The target was the bacterial UPF0311 protein D6760_02620.

Target sequence: MSVLRVPEGPPHLVPLFEMSVDLAAPEIIGPVPEGVRMNLYVTGGWFRGERISGKVLPVGGDWLTLRADGVGQLDVRATVETDDGALVYTWYSGLLYLGEEQRRALERGEMPGGPFRLVTAPMYRTADSRYAWLNQVMAVGRGWSDGSTVEYRVFAVDPAGD

Starting minibinder sequence: MRVSKDEIYRLIQRAAREARKELDPDGAFLFALFAFALFFSAMKNSSDEISEEEYRRAERKLDRGFDYYARASR

Structure prediction before any mutation:
Amino acid sequence: MSVLRVPEGPPHLVPLFEMSVDLAAPEIIGPVPEGVRMNLYVTGGWFRGERISGKVLPVGGDWLTLRADGVGQLDVRATVETDDGALVYTWYSGLLYLGEEQRRALERGEMPGGPFRLVTAPMYRTADSRYAWLNQVMAVGRGWSDGSTVEYRVFAVDPAGD
Amino acid sequence: MRVSKDEIYRLIQRAAREARKELDPDGAFLFALFAFALFFSAMKNSSDEISEEEYRRAERKLDRGFDYYARASR
Repeated sequence: MSVLRVPEGPPHLVPLFEMSVDLAAPEIIGPVPEGVRMNLYVTGGWFRGERISGKVLPVGGDWLTLRADGVGQLDVRATVETDDGALVYTWYSGLLYLGEEQRRALERGEMPGGPFRLVTAPMYRTADSRYAWLNQVMAVGRGWSDGSTVEYRVFAVDPAGD
Repeated sequence: MRVSKDEIYRLIQRAAREARKELDPDGAFLFALFAFALFFSAMKNSSDEISEEEYRRAERKLDRGFDYYARASR
């Protein structure tokens, strides 16, 4: 039996930027067959990295579903603007995790404490030649939220494996 | 008139306890989640209290959500 030729070990991750996103009060759609549906609209924010920095535009949001298994399914579209005026579209899926203590609190009818932890897989598109390298990036994000803001650290997955 | 954060938490706790008695476990969990999300949204625009109107609106939505999960379990 042959072994895989893809290298062992985790993919190499390269820091892209850190980010903070401000959210409006959630729009609670309510109970639906797949769980609790809500929309969290973006009101602003910033991002900062070695190759790209700027602000989060007050557009877009997260069309979020919270499931019975304690996982939230993210569905996000947003726009950022770099310090030198480029527009970058981003979209992603991701998962929000209710921790064991948060789940127990809800089961007892108590307010769950934060932070709520997220993992995301963002992609990017821009027409600006200064940032067109982003069109070729697959990324992962690690996030924390309290419901009013979301903080992310975002990493590119390096296909070269150096 | 305004409704305090403590009164809101007591309402949520009572509703969650009732849901645990009357709904299946998944429905009760989702109802509790819905209840906290609903009042979090209402309270985000107020610091420690909400208006009586906002409270009654959220309470009506809570009652409708309970009915939804009650019917879904039948």

Every structure and binding effect described here was predicted by computation, not measured.

## Design 1: Phe34→Lys + Ala37→Leu

Consider Phe34→Lys + Ala37→Leu. Predicted affinity fell far below that of the reference, meaning the best design so far, here the starting binder. On binder helix 2, Phe34 had rested against target Ile28, Gly30, Pro31 and Val36, while Ala37 grazed Ile28 and Met38. The variant could not be placed reliably. A charge on this greasy patch was a plausible cause, though the larger leucine may have contributed.

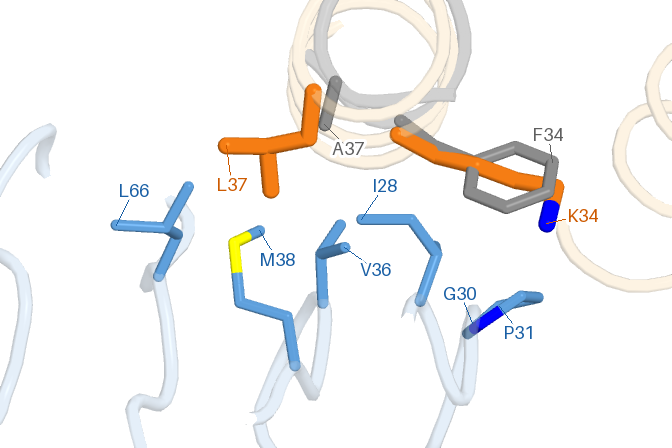
Phe34→Lys + Ala37→Leu overlaid on the reference pose, with old side chains gray, new ones orange, and target residues including Ile28, Pro31, Val36 and Met38 blue. Only one of the repeated predictions is pictured each time, with dashes for its possible hydrogen bonds; the text goes by what most predictions agree on, which may be fewer bonds.

## Design 2: Ala16→Leu + Phe40→Tyr

As for Ala16→Leu + Phe40→Tyr, this binder was predicted to hold on much like the reference. Leu16, on helix 1, met target Gly109 more fully than alanine had. Tyr40, on helix 2, kept the old ring's contact with target Pro26 but lost Gly147. Small gains and losses may have cancelled out.

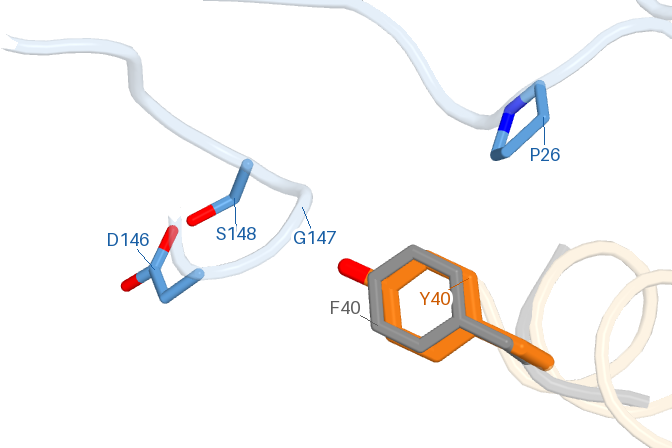
Phe40→Tyr with target Pro26, Asp146, Gly147 and Ser148.

## Design 3: Arg20→His

The Arg20→His substitution was about neutral for modelled affinity. On helix 1, arginine had skimmed target Glu107 and Arg108, whereas histidine settled against Glu107. Binder Tyr9, Gln13 and Tyr68 also gained hydrogen bonds to the target backbone, a reminder that extra contacts in a model need not improve the prediction.

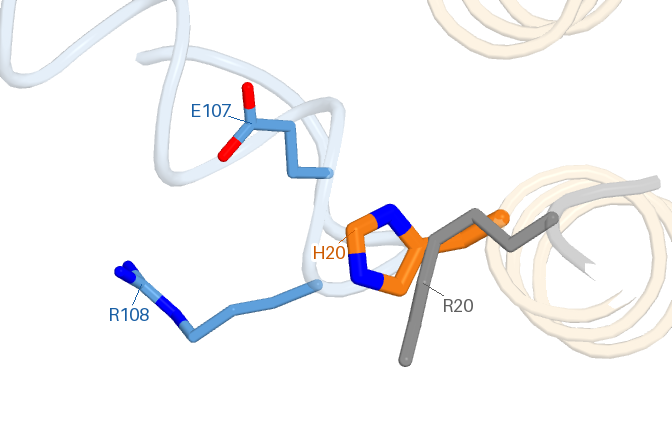
Arg20→His with target Glu107 and Arg108.

## Design 4: Tyr9→Met + Leu38→Gln + Tyr69→Pro

After Tyr9→Met + Leu38→Gln + Tyr69→Pro, the binder was expected to bind far more loosely, and no dependable pose emerged. The original residues, one per helix, had touched target Met111, Ile28 and Pro31, respectively. Proline may have disrupted helix 3, and polar glutamine may have suited Ile28 poorly, but the effects could not be separated.

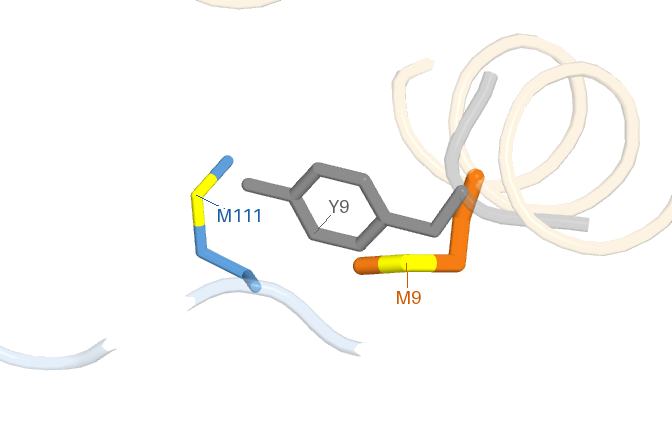
Tyr9→Met overlaid on the reference pose, with target Met111.

## Design 5: Leu33→Val

The takeaway for Leu33→Val: predicted binding improved, and this design became the reference. In the middle of helix 2, leucine had contacted target Leu66 and Leu106. Valine kept Leu66 and traded Leu106 for Val36. Nearby, binder Phe29 picked up target Leu66 and Leu98, and binder Ala37 settled onto Met38. A shorter hydrophobic side chain may have let its neighbours sit more snugly.

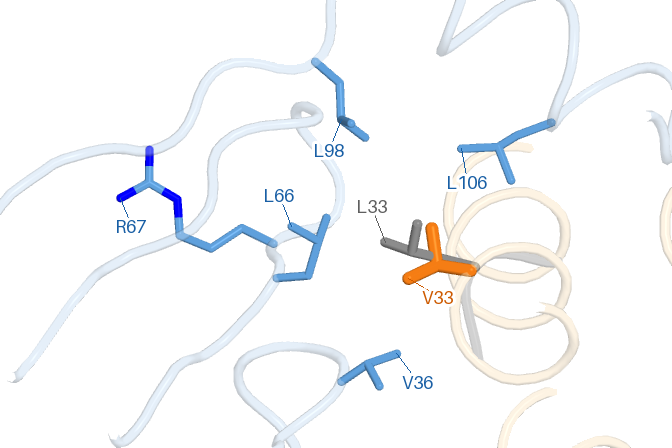
Leu33→Val with target Val36, Leu66, Arg67, Leu98 and Leu106.

## Design 6: Lys44→Met + Asp48→Gly + Lys61→Arg

In silico, the affinity of Lys44→Met + Asp48→Gly + Lys61→Arg improved over the reference, and all three mutations were carried forward. Met44, on helix 2, gave up lysine's hydrogen bond to the backbone of target Leu23 but stayed against Ala25 and Ser148. Binder loop position 48 had no lasting contact either way.

On helix 3, Arg61 hydrogen-bonded to the backbone of target Ile28 and Ile29, where lysine had made no persistent contact. Arginine's long reach and branched donor group offer an appealing explanation, although it was never tested alone.

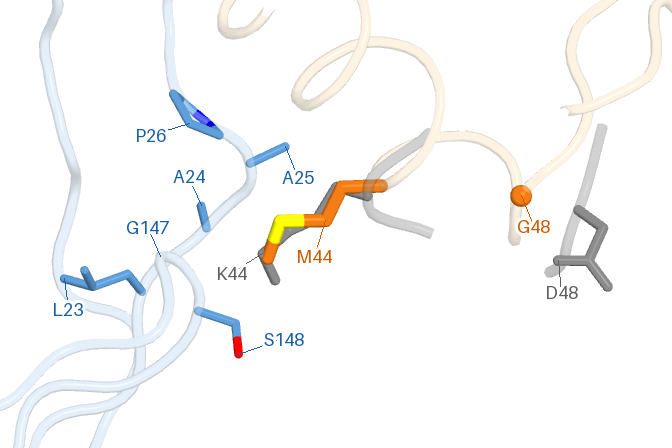
Lys44→Met + Asp48→Gly with target residues including Leu23, Ala25 and Ser148.

## Design 7: Gly65→Lys

Consider Gly65→Lys. Relative to the reference, computed affinity was lowered. Glycine, on helix 3, had only brushed target Pro31. Lysine pressed against it, but binder Tyr68 lost target Pro31 and Val32, and binder Phe34 lost Val36. The added bulk seems to have displaced more useful aromatic contacts.

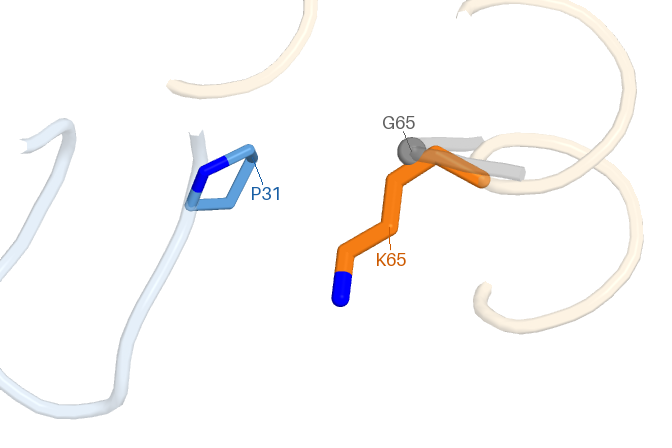
Gly65→Lys with target Pro31.

## Design 8: Tyr9→Gln

With Tyr9→Gln, the binder was predicted to bind about as well as the reference. The tyrosine on helix 1 had leaned on target Met111, while glutamine only grazed Gly109, Glu110 and Met111. The ring apparently contributed little at this edge of the interface.

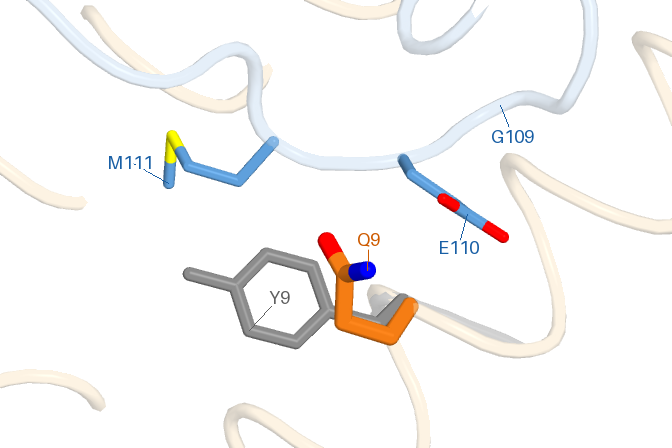
Tyr9→Gln with target Gly109, Glu110 and Met111.

## Design 9: Tyr9→Glu + Asp26→Trp + Tyr69→Phe

The Tyr9→Glu + Asp26→Trp + Tyr69→Phe combination sharply reduced predicted affinity. Glu9 lost target Met111 and just reached Gly109. Trp26, at the start of helix 2, kept target Ala68 and added Asp69, while Phe69 stayed on target Pro31. Farther along helix 2, Ser41 lost its hydrogen bond and packing with target Pro26. That suggests the binder shifted, though no single mutation could be blamed.

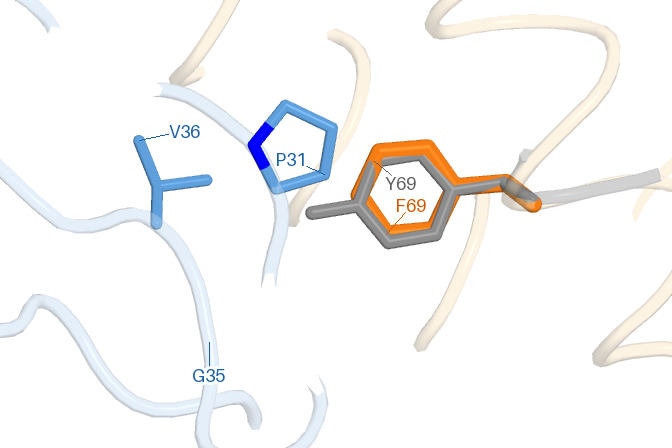
Tyr69→Phe with target Pro31, Gly35 and Val36.

## Design 10: Ala37→Gly + Ser41→Val

After Ala37→Gly + Ser41→Val, looser binding was expected. On helix 2, Ala37 had nestled against target Ile28, which glycine scarcely reached. Ser41 had touched target Pro26 and Ile28 and hydrogen-bonded to the Pro26 backbone. Valine, lacking a hydroxyl, merely skimmed Pro26. Either loss could have mattered, as could glycine's tendency to loosen helices.

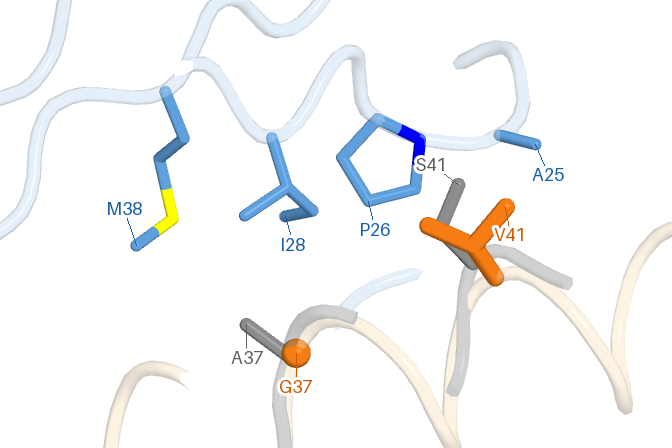
Ala37→Gly + Ser41→Val with target Ala25, Pro26, Ile28 and Met38.

## Design 11: Gln13→Asn + Leu30→Val

The takeaway for Gln13→Asn + Leu30→Val: modelled binding deteriorated. On helix 1, Asn13 swapped glutamine's contact with target Gly109 for a hydrogen bond to the Arg108 backbone. On helix 2, Leu30 had spanned target Gly35, Val36, Arg67 and Ala68, but valine reached only Gly35 and Ala68. Binder Phe29 and Phe34 also lost some packing. The trim that helped at position 33 may have left position 30 too short.

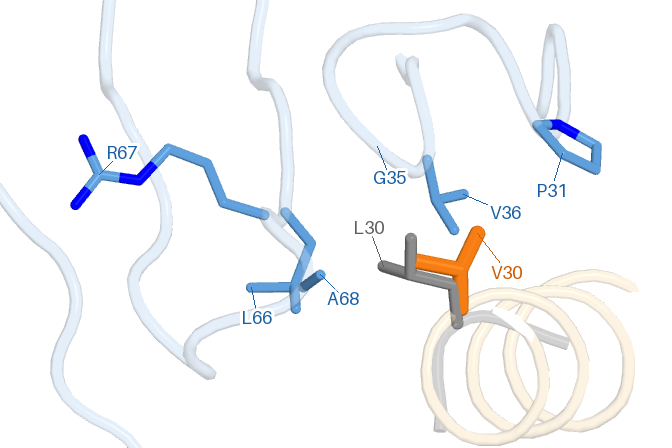
Leu30→Val with target residues including Gly35, Val36, Arg67 and Ala68.

## Design 12: Gln13→Glu + Phe29→Asn

The computed affinity of Gln13→Glu + Phe29→Asn declined steeply relative to the reference. Glu13 kept target Gly109 and added Glu110, bringing like charges together. On helix 2, Phe29 had lain among target Leu66, Ala68, Gly70, Leu98, Arg103, Leu106 and Glu107, whereas asparagine only brushed Leu106 and Glu107. Vacating that largely hydrophobic pocket was probably the greater cost, though neither mutation was tried alone.

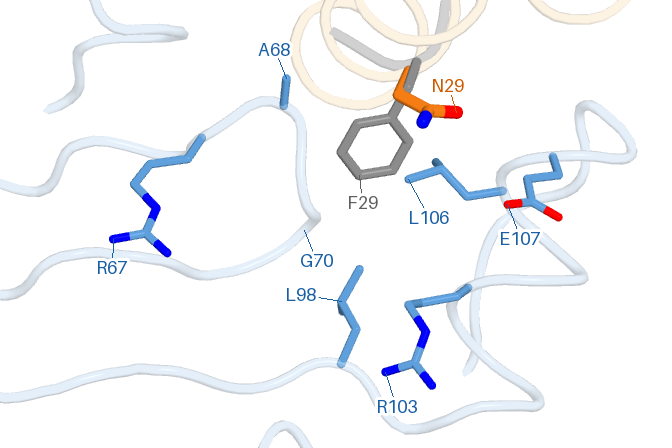
Phe29→Asn with target residues including Ala68, Leu98, Arg103 and Leu106.

## Design 13: Ser4→Pro + Ala16→Val

Consider Ser4→Pro + Ala16→Val. Predicted affinity was raised, making this the new reference. Val16 rested on target Gly109, where alanine had only skimmed the stretch from Leu106 to Gly109. Binder Ala32 gained target Leu106, while binder Ile12 lost Gly109 and Phe29 lost Glu107.

Leucine at position 16 had also reached Gly109 in design 2 without a net gain, so that contact does not settle the matter. Loop position 4 had no stable target contact before or after, but proline might have stiffened the approach to helix 1.

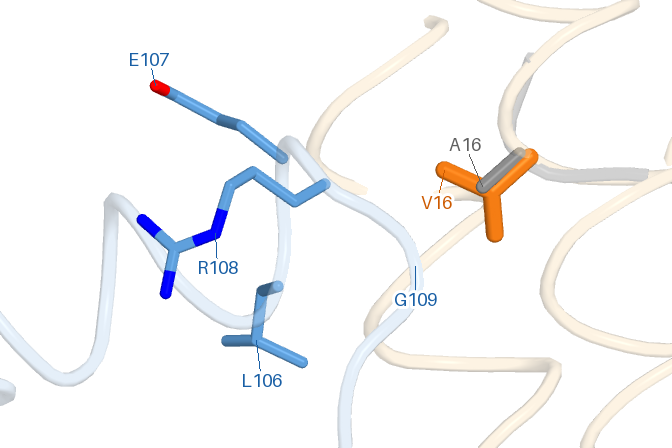
Ala16→Val with target Leu106, Glu107, Arg108 and Gly109.

## Design 14: Arg64→Ala

As for Arg64→Ala, predicted binding stayed close to the reference, and the mutation was not kept. Neither side chain at this helix 3 position engaged the target consistently, which fits the lack of effect.

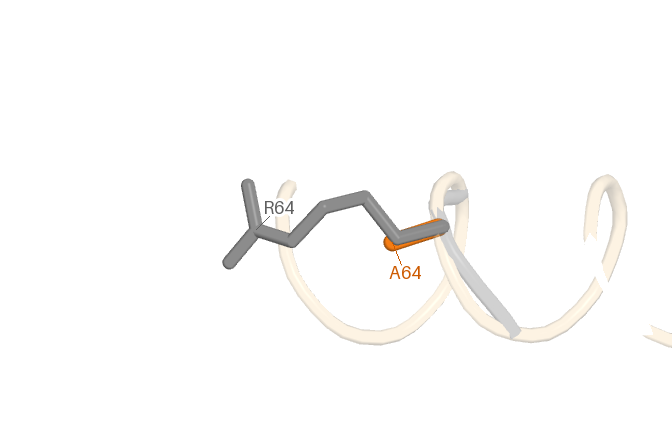
Arg64→Ala, with no target residue near enough to be drawn.

## Design 15: Met1→Gly + Ser41→Arg + Asp67→Arg

The Met1→Gly + Ser41→Arg + Asp67→Arg substitutions reduced modelled affinity. Binder positions 1, at the chain's tip, and 67, on helix 3, had no lasting target contact in either form. Arg41 lay against target Ala25, giving up serine's hydrogen bond to Pro26 and its fit against Pro26 and Ile28. That made it the leading suspect.

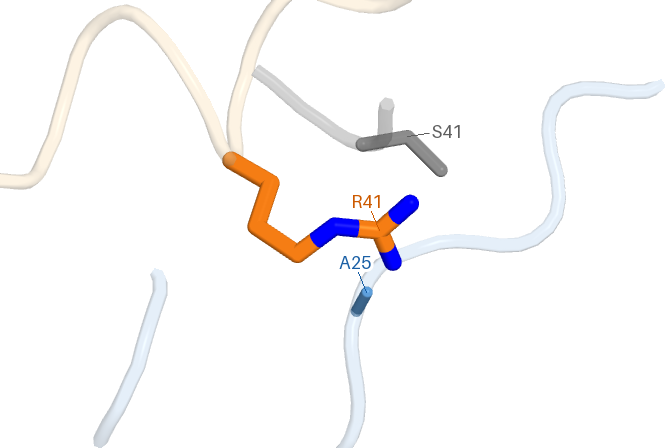
Ser41→Arg with target Ala25, the reference binder overlaid on the new pose.

## Design 16: Leu23→Met + Ser41→Arg

After Leu23→Met + Ser41→Arg, the binder was expected to bind much more loosely. Arg41 again traded serine's contacts for target Ala25. Binder Met44 came away from target Ala24, Ala25 and Ser148, although binder Leu38 gained Ile28. The binder's loop position 23 held no regular contact before or after, so the contacts explain the size of the drop only in part.

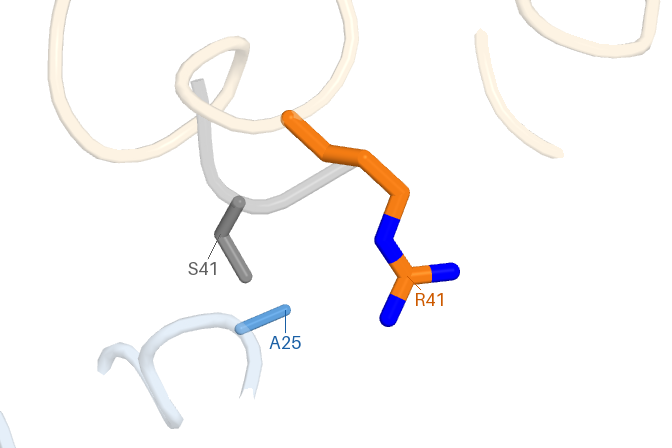
Ser41→Arg and target Ala25, with the reference binder superimposed on this variant's pose.

## Design 17: Ser41→Arg

The takeaway for Ser41→Arg alone: predicted binding deteriorated. Arginine found no stable partner to replace target Pro26 and Ile28, and binder Met44 again lost target Ala24, Ala25 and Ser148. This mutation was therefore enough to do harm. Arginine was probably too large for serine's niche and pushed this end of helix 2 out of place.

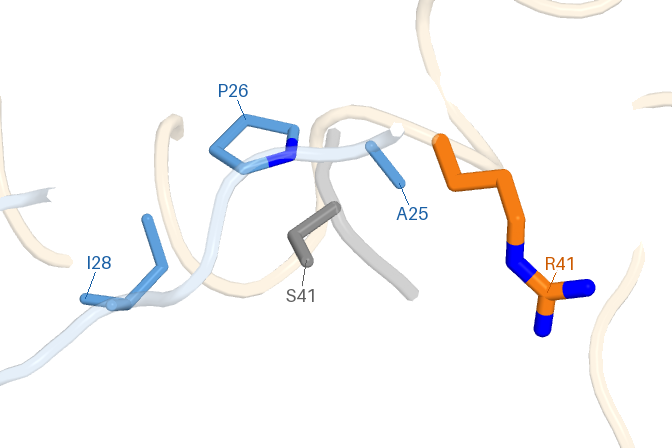
Ser41→Arg with target Ala25, Pro26 and Ile28.

## Design 18: Met1→Gly + Asp6→Pro + Ser41→Arg

In silico, the affinity of Met1→Gly + Asp6→Pro + Ser41→Arg declined relative to the reference. Binder position 1 and position 6, early in helix 1, remained outside the interface. Arg41 touched target Ala25 instead of Pro26 and Ile28, and binder Met44 left its usual partners for target Met111. The added mutations evidently did not offset the arginine.

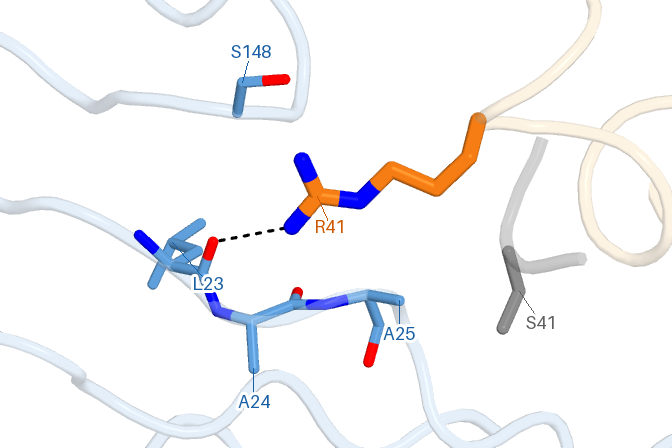
Ser41→Arg with target Leu23, Ala24, Ala25 and Ser148, the reference binder overlaid on the new pose.

## Design 19: Ala37→Ile + Phe40→Ala

Consider Ala37→Ile + Phe40→Ala. Predicted affinity was lowered relative to the reference. Ile37 touched target Ile28 and Met38, just as alanine had, but Ala40 lost the ring's contacts with target Pro26 and Gly147. Neighbouring binder Ser41 also lost its hydrogen bond and packing. The missing ring, crowding by isoleucine, or both may have unseated this stretch of helix 2.

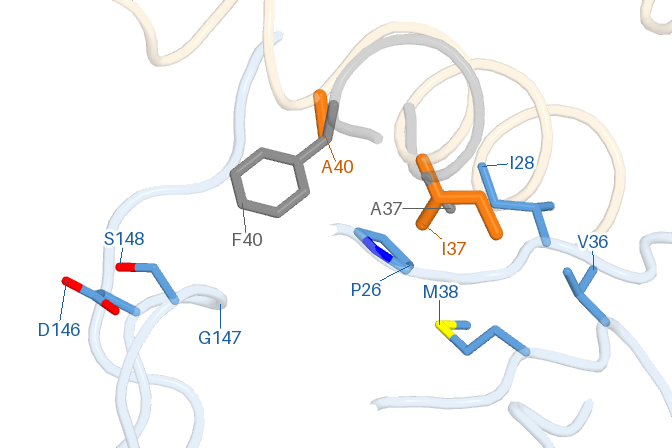
Ala37→Ile + Phe40→Ala with target residues including Pro26, Ile28, Met38 and Gly147.

## What this target wants from a binder

Design 13 was the best overall, with predicted binding far better than that of the starting binder. It carried Ser4→Pro + Ala16→Val + Leu33→Val + Lys44→Met + Asp48→Gly + Lys61→Arg.

Final sequence: MRVPKDEIYRLIQRAVREARKELDPDGAFLFAVFAFALFFSAMMNSSGEISEEEYRRAERRLDRGFDYYARASR

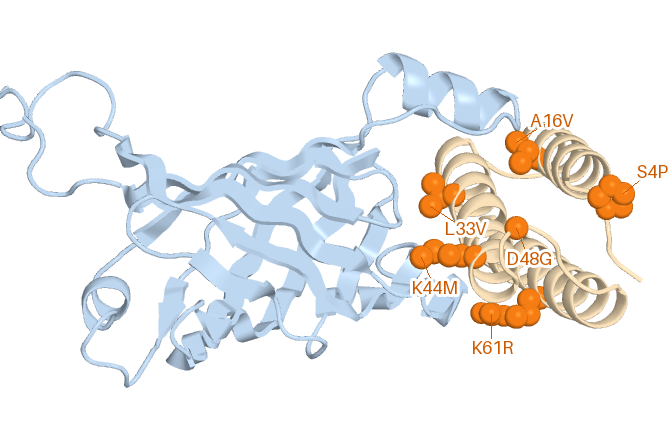
The final complex, with the target pale blue, the binder pale orange, and side chains that differ from the start as orange spheres.

The predictions favor a mostly hydrophobic helix 2 with carefully matched side-chain sizes. Its large residues cover the broad surfaces: Phe29 in the pocket by target Leu98 and Leu106, Leu30 across target Val36 and Arg67, Phe34 over target Ile28 and Pro31, and Phe40 on target Pro26 and Gly147. Smaller residues fit between them: Val33 against target Val36 and Leu66, Ala37 against target Ile28 and Met38, and Ser41 hydrogen-bonded to the target's Pro26 backbone. Single mutations support the choices at binder positions 33 and 41, while the others are inferred from combinations.

Around that core, the predictions favor Val16 beside target Gly109, Met44 by target Ala25 and Ser148, and Arg61 reaching the backbone of target Ile28 and Ile29, though each arrived with other mutations. Binder Gly65 appears to leave room for Tyr68 to lie on target Pro31 and Val32. Binder positions 9, 20 and 64 each tolerated a lone substitution.

The predictions argue against long, charged side chains at binder positions 41 and 65. More tentatively, they disfavor polar replacements for Phe29 or Phe34, shortening Leu30 or Phe40, losing the Ser41 hydroxyl, and placing proline within helix 3.